The target is a YceI-like domain-containing protein from Bacteroidota.

Target sequence: MKRLLFLSLFIIGFFAFTHAQDATINSVKAKTTFFSVAPLEDISAVTNEATSSINKNTGQITVRIPIKSFDFPDELMEEHFNDNYLESDKFPMATFTGKITNPVDWKRLGKIDVTADGVLNIHGVNQQRTIAGSLIVGNNGVQLDSKFKVKLADFNIKIPKLVFQKIAESIDVTCQFVYEAK

Starting minibinder sequence: MKELIKYVEKQGEEFPNMSKEEQEKTIKLFEKIRVEVKAIWKSGKSPNPEEVKEAWFYVFIFLLYARRILRNQ

Predicted starting complex, target first:
Amino acid sequence: MKRLLFLSLFIIGFFAFTHAQDATINSVKAKTTFFSVAPLEDISAVTNEATSSINKNTGQITVRIPIKSFDFPDELMEEHFNDNYLESDKFPMATFTGKITNPVDWKRLGKIDVTADGVLNIHGVNQQRTIAGSLIVGNNGVQLDSKFKVKLADFNIKIPKLVFQKIAESIDVTCQFVYEAK
Amino acid sequence: MKELIKYVEKQGEEFPNMSKEEQEKTIKLFEKIRVEVKAIWKSGKSPNPEEVKEAWFYVFIFLLYARRILRNQ
């Protein structure tokens, strides 16, 4: 009687532990792009080095973007972004830590619109944000797509007012993540 | 560095009306200015680093603006 009960408790505990460990999926491929809204379309950059994790049971999501990993077509623009805008030596990472707020059926193939509530950290400044996106659940893994705006003043990035050129005060951010199949 | 910012703004207003030769000469001058202002900023020795950072931003934006105008003419 006691030996059978102990075995049953061990099996239940093992099942729960294994299930919890399988809940987190990590990105294996990423593309993050930002664009200056016109007229500064020349300010654009791409990184493939962002990482993200999703806990499928809790909806916890994290995103980490190494600022110096952004590739710019123009060296002058890259220098300005890293040294003047984001001060990437002092603030090397942009991050989002949050929770997907709507239910997701991870077993149902197809596209589902999602939102995440969390903290966006850029330039060392925390801001609470609700960010919209889409999950695409496929046989070979999960893809997340999101597009959102960042107002530079919200992150203590000062934009001078020039008489000869209007500088964008917001940038468009596009994120794409491909997560491991589990 | 306030005088440099005023110079940048004045040149920005005049730049579309310059001849192509004057535009190219102005860009070359501002590229030299950018290098000098960056060196001052990186040195950490300026008595007013915020003015240097601001001036460097103005010079950078002028160069983006000027290159775009010259390309589109």

All structures and binding changes here come from computational prediction, and none has been measured in the lab.

## Mutant 1: Arg67Lys

Arg67Lys, in the binder's third helix, leaves predicted binding about the same. Arg67 forms a salt bridge with target Asp74, whereas the lysine finds no lasting partner. The binder settles into a different position, and its Arg34 and Lys38 pair with Asp74 instead, which may compensate. The starting design remains the current lead.

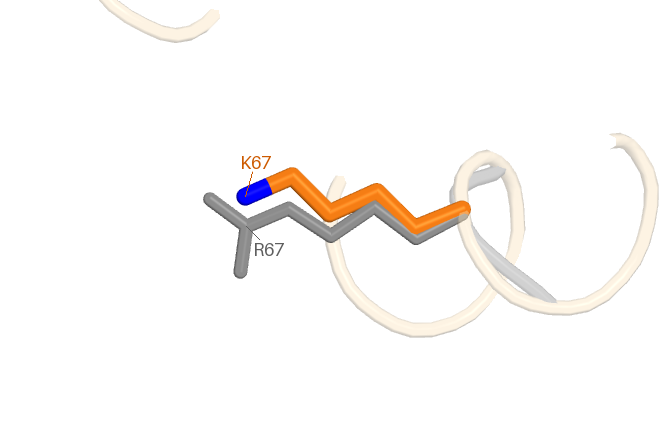
Arg67Lys, with the old binder overlaid on the new pose, the old side chain gray and the new one orange; target residues, blue in close-ups, are too distant to appear here. In every panel, a dashed line is a polar contact in that particular model; the discussion ignores those that don't recur across predictions.

## Mutant 2: Glu13Val/Arg34Lys

Glu13Val/Arg34Lys comes out level with the current lead in the prediction. In the first helix, Glu13 rests against target Val163, while the valine only grazes Val163 and Phe164. In the second helix, Lys34 preserves the arginine's contact with target Leu76 and its salt bridge to Glu79, so either long, positive side chain seems to serve. Neither change is kept.

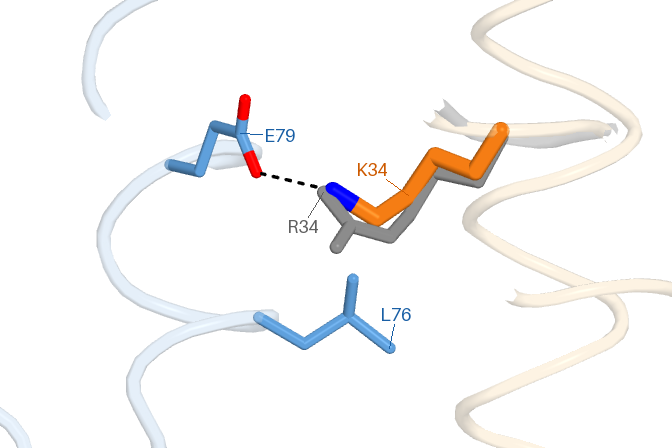
Arg34Lys beside target Leu76 and Glu79.

## Mutant 3: Trp56Lys

With Trp56Lys, in the third helix, the binder is predicted to bind much more tightly. The tryptophan lies against Asp83 and Asn84, on a helical stretch of the target. The lysine instead hydrogen-bonds to the backbone of Asp83 and to Asn84. This polar, acidic patch probably suits a flexible, positive donor better than a bulky ring. Binder Leu63 loses contact with target Leu76, but the mutant becomes the current lead.

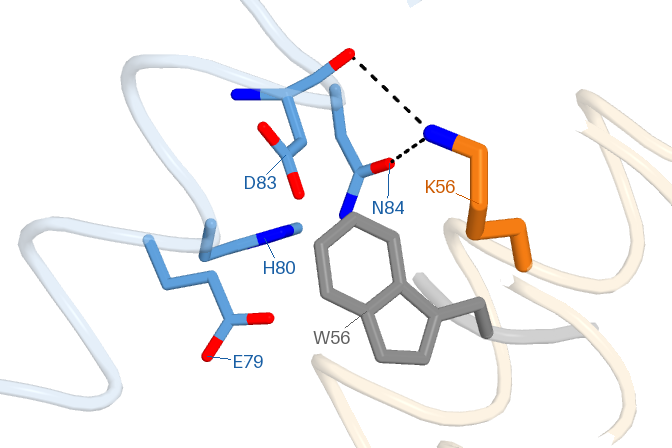
Trp56Lys with target Glu79, His80, Asp83 and Asn84.

## Mutant 4: Lys56Leu/Phe60Arg

Lys56Leu/Phe60Arg, both in the third helix, is predicted to impair binding. Leucine cannot make the lysine's hydrogen bonds and hardly reaches target Asn84. Arg60 keeps the phenylalanine's contacts with target Leu76, Glu79 and His80, and adds salt bridges to Glu79 and Asp83 and a hydrogen bond to Asn84. Losing Lys56 may outweigh these gains, or arginine may fit less well than a ring; the pair cannot separate these explanations. Both changes are dropped.

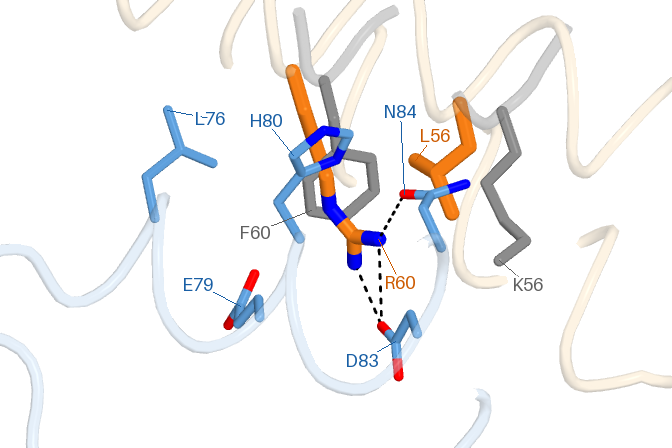
Lys56Leu/Phe60Arg with target Leu76, Glu79, His80, Asp83 and Asn84.

## Mutant 5: Phe60Tyr/Ile61Asp

Phe60Tyr/Ile61Asp, at neighboring positions in the third helix, comes out ahead in the prediction. Tyr60 keeps a ring against target Leu76, Glu79 and His80 and adds a hydrogen bond to Glu79. Ile61 touches target Leu162 and Ile167, whereas Asp61 lies against Val163 and Phe164 and hydrogen-bonds to the backbone of Phe164 and Gln165. A carboxylate is well suited to a loop's exposed amide groups, but neither change can take the credit alone. Both enter the current lead.

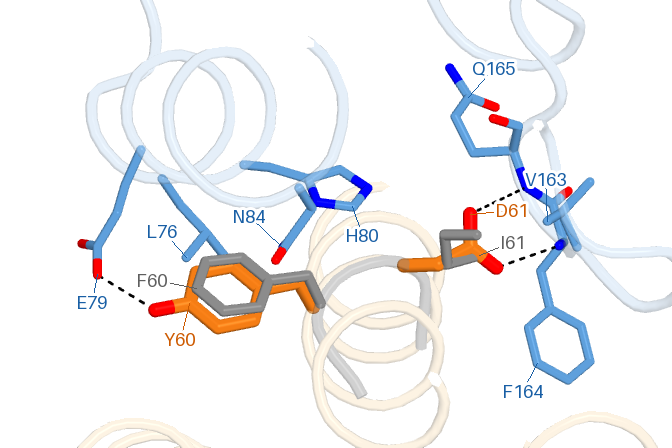
Phe60Tyr/Ile61Asp among target Leu76, Glu79, His80, Asn84, Val163, Phe164 and Gln165.

## Mutant 6: Leu64Asn

Predicted binding hardly moves with Leu64Asn. The leucine, in the third helix, sits against target Leu76, Met77 and His80. Asparagine gives up His80 but hydrogen-bonds to the backbone of Met77, perhaps an even trade of nonpolar contact for polar bonding. Leu64 stays.

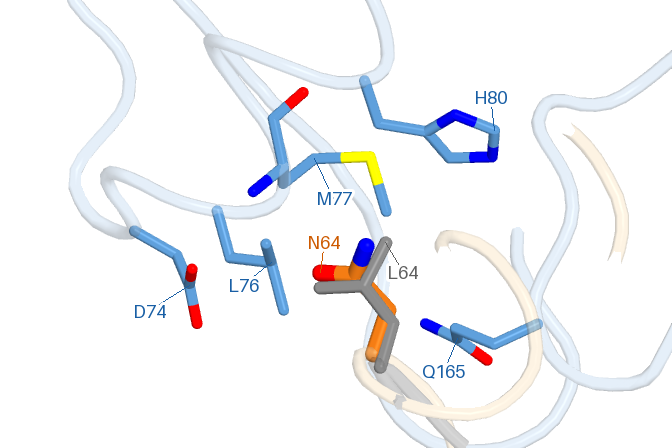
Leu64Asn near target Asp74, Leu76, Met77, His80 and Gln165.

## Mutant 7: Phe57Asn

Phe57Asn falls far behind the current lead in the prediction. From the third helix, Phe57 spans His80, Asn84 and Tyr85 on the target's helical stretch and Pro160 and Val163 in its loop. The smaller, polar asparagine reaches only Asn84 and Pro160, and binder Asp61 also loses its hold on target Val163 and Phe164. The ring probably fills a space that ties these two parts of the site together. The change is discarded.

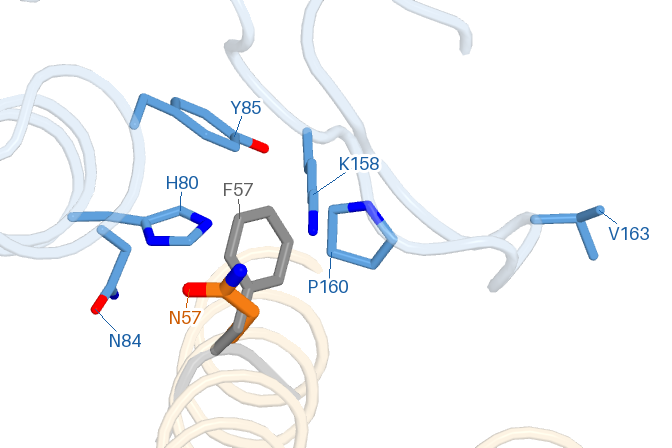
Phe57Asn with target His80, Asn84, Tyr85, Lys158, Pro160 and Val163.

## Mutant 8: Arg68Asn

Arg68Asn, near the end of the third helix, is neither superior nor inferior by the score. Arg68 touches Leu40 and Glu41 in a target loop and forms a salt bridge with Glu41. Asparagine retains only the Leu40 contact, suggesting that this charge pair contributes little. The current lead is unchanged.

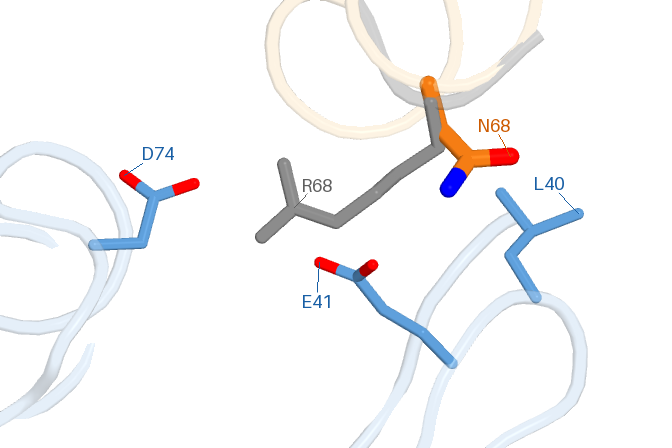
Arg68Asn near target Leu40, Glu41 and Asp74.

## Mutant 9: Tyr58Val

Tyr58Val, in the third helix, is predicted to improve binding. Both side chains touch target Pro160 and Leu162, and valine gives up the tyrosine's hydrogen bond to the Leu162 backbone. New contacts appear elsewhere: binder Val8 with target Phe164, binder Glu54 with target Pro160, and binder Phe57 with target Ile159. The smaller side chain may let this largely hydrophobic loop settle closer. This mutant becomes the current lead.

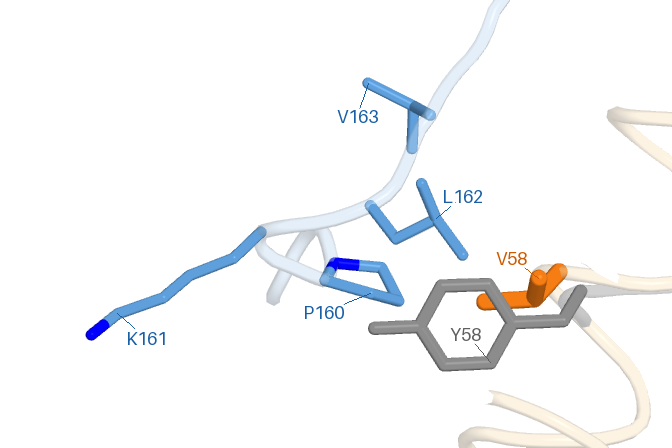
Tyr58Val against target Pro160, Lys161, Leu162 and Val163.

## Mutant 10: Arg34His

The Arg34His mutant is predicted to bind much more weakly. The arginine reaches from the second helix to form a salt bridge with target Glu79, while the shorter, mostly neutral histidine only brushes Leu76 and Glu79. Binder Lys38 also loses its salt bridge to target Asp83. Since lysine was tolerated in mutant 2, length and positive charge are probably what this position needs. Arg34 is retained.

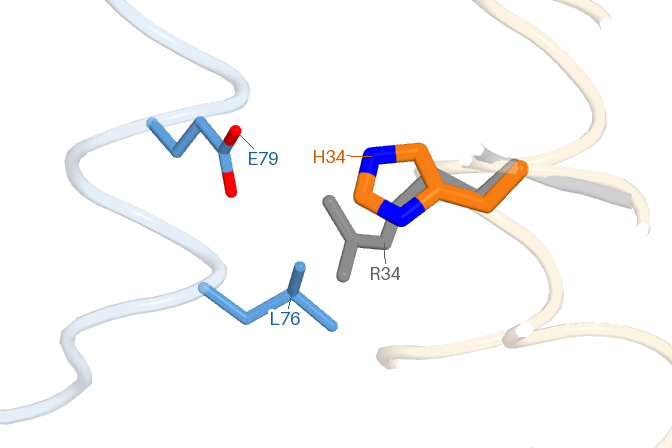
Arg34His facing target Leu76 and Glu79.

## Mutant 11: Phe62Tyr

Phe62Tyr makes no clear difference to predicted binding. Either ring, carried on the third helix, rests against target Phe164, and the added hydroxyl finds no partner on the target. The current lead keeps Phe62.

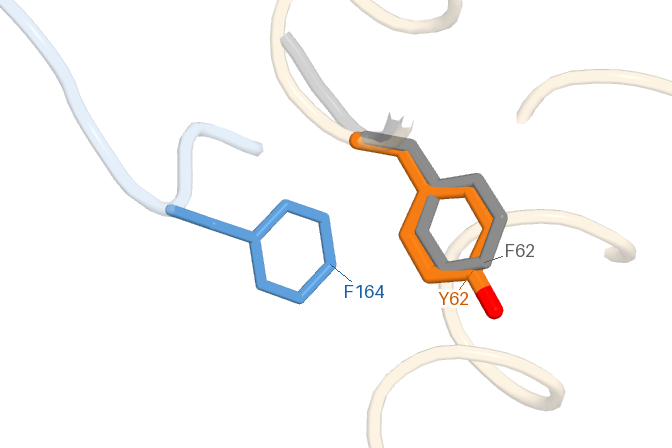
Phe62Tyr next to target Phe164.

## Mutant 12: Ile5Glu/Arg68Met

Ile5Glu/Arg68Met is on a par with the current lead in the prediction. Position 5, in the first helix, has only marginal contact with target Leu162 as either residue. Met68 loses the arginine's salt bridge to target Glu41 and hydrogen bond to the Leu40 backbone, but still touches both residues and reaches Gln165. As in mutant 8, the charge at position 68 looks dispensable. Neither change is carried forward.

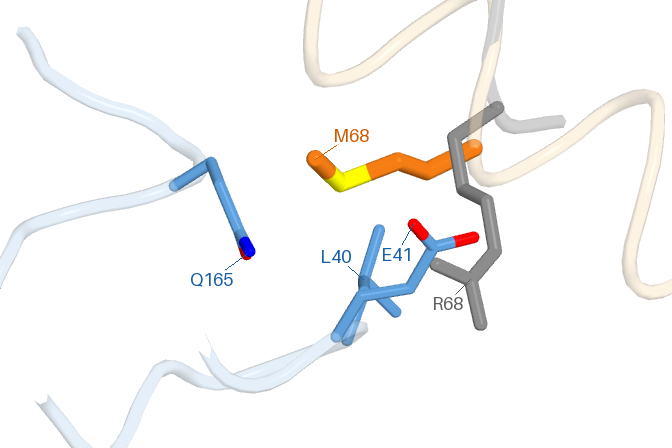
Arg68Met with target Leu40, Glu41 and Gln165.

## Mutant 13: Asp61Ser

With Asp61Ser, in the third helix, predicted binding holds steady. Serine loses the aspartate's hydrogen bonds to the backbone of target Phe164 and Gln165 and bonds to His80 instead. Binder Glu9 and Glu13 now touch target Val163, and binder Tyr65 touches target Gln165, possibly offsetting the loss. The backbone bonds gained in mutant 5 therefore do not appear essential. Asp61 stays.

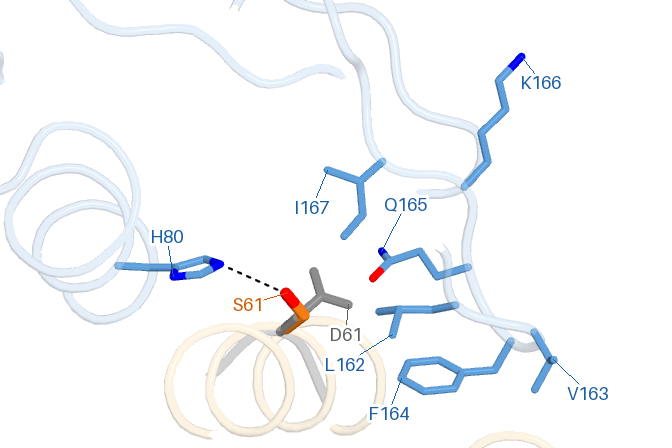
Asp61Ser with target His80 and the stretch from Leu162 to Ile167.

## Mutant 14: Lys53Arg

Lys53Arg neither improves nor impairs predicted binding. Early in the third helix, the lysine's salt bridge with target Glu87 gives way to a hydrogen bond from arginine to the backbone of target Lys158. One polar contact seems to substitute for the other, and the change is not kept.

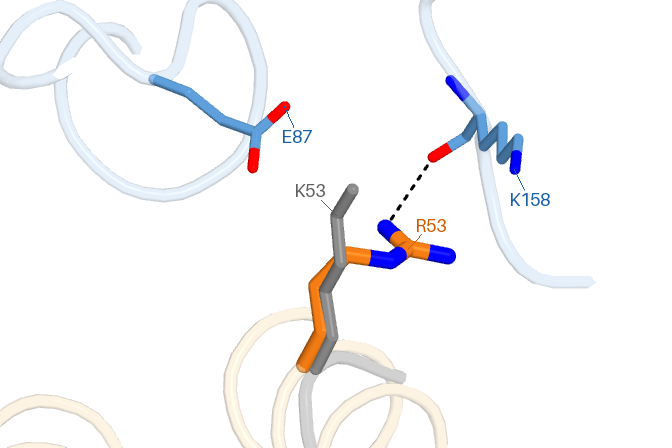
Lys53Arg with target Glu87 and Lys158.

## Mutant 15: Phe57Tyr

Phe57Tyr is inferior to the current lead by the score. The tyrosine keeps all of the phenylalanine's contacts, with target His80, Asn84, Tyr85, Ile159, Pro160 and Val163, and adds a hydrogen bond to Tyr85. The contacts do not explain the decline, though a hydroxyl may be costly to bury here. Phe57 is retained.

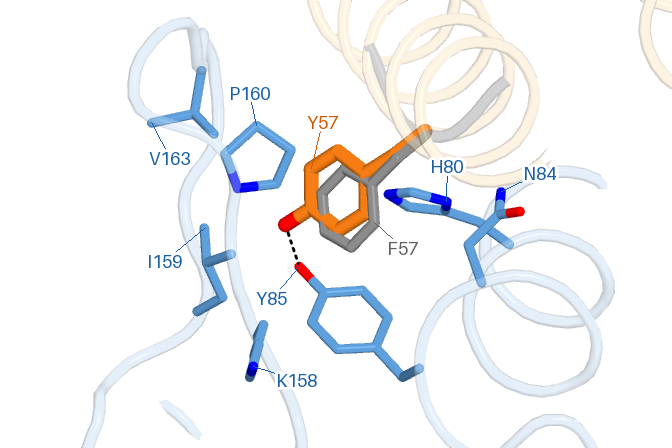
Phe57Tyr among target His80, Asn84, Tyr85, Lys158, Ile159, Pro160 and Val163.

## The resulting design

The best design overall is mutant 9, which carries Trp56Lys/Tyr58Val/Phe60Tyr/Ile61Asp. It has a confidently modelled interface and is predicted to bind much more tightly than the starting design.

Final sequence: MKELIKYVEKQGEEFPNMSKEEQEKTIKLFEKIRVEVKAIWKSGKSPNPEEVKEAKFVVYDFLLYARRILRNQ

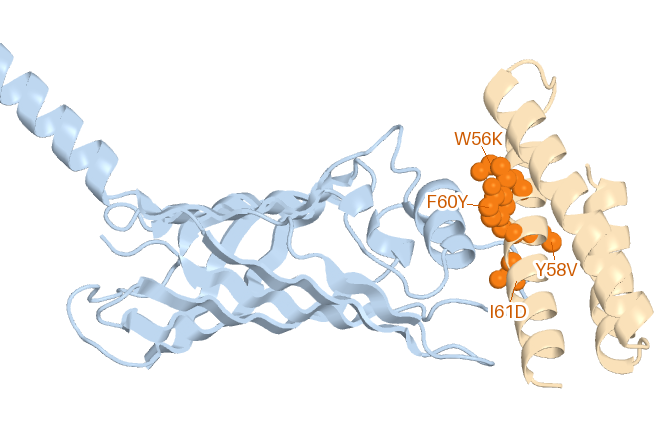
The final complex, with the target pale blue, the binder pale orange and side chains that differ from the start as orange spheres.

## What the target wants

The predictions favor a binder whose third helix spans the target's helical stretch from Leu76 to Tyr85 and its loop from Ile159 to Gln165. Phenylalanine at binder position 57 links the two, and both a small polar replacement and an added hydroxyl are disfavored. At position 58, compact valine is preferred to tyrosine against target Pro160 and Leu162.

Facing target Glu79, Asp83 and Asn84, the predictions favor long, positive side chains at binder positions 34 and 56: arginine or probably lysine at 34, and lysine at 56. Histidine at 34 and tryptophan at 56 are best avoided, as is the Leu56/Arg60 combination. Tyr60 and Asp61 are favored as a pair, with serine serving about as well at 61.

Binder positions 53, 62, 64, 67 and 68 tolerate the changes tried, as do 5 and 13 within their pairs. An extra hydrogen bond or salt bridge does not reliably improve predicted binding, and how well a side chain suits its patch appears to matter more.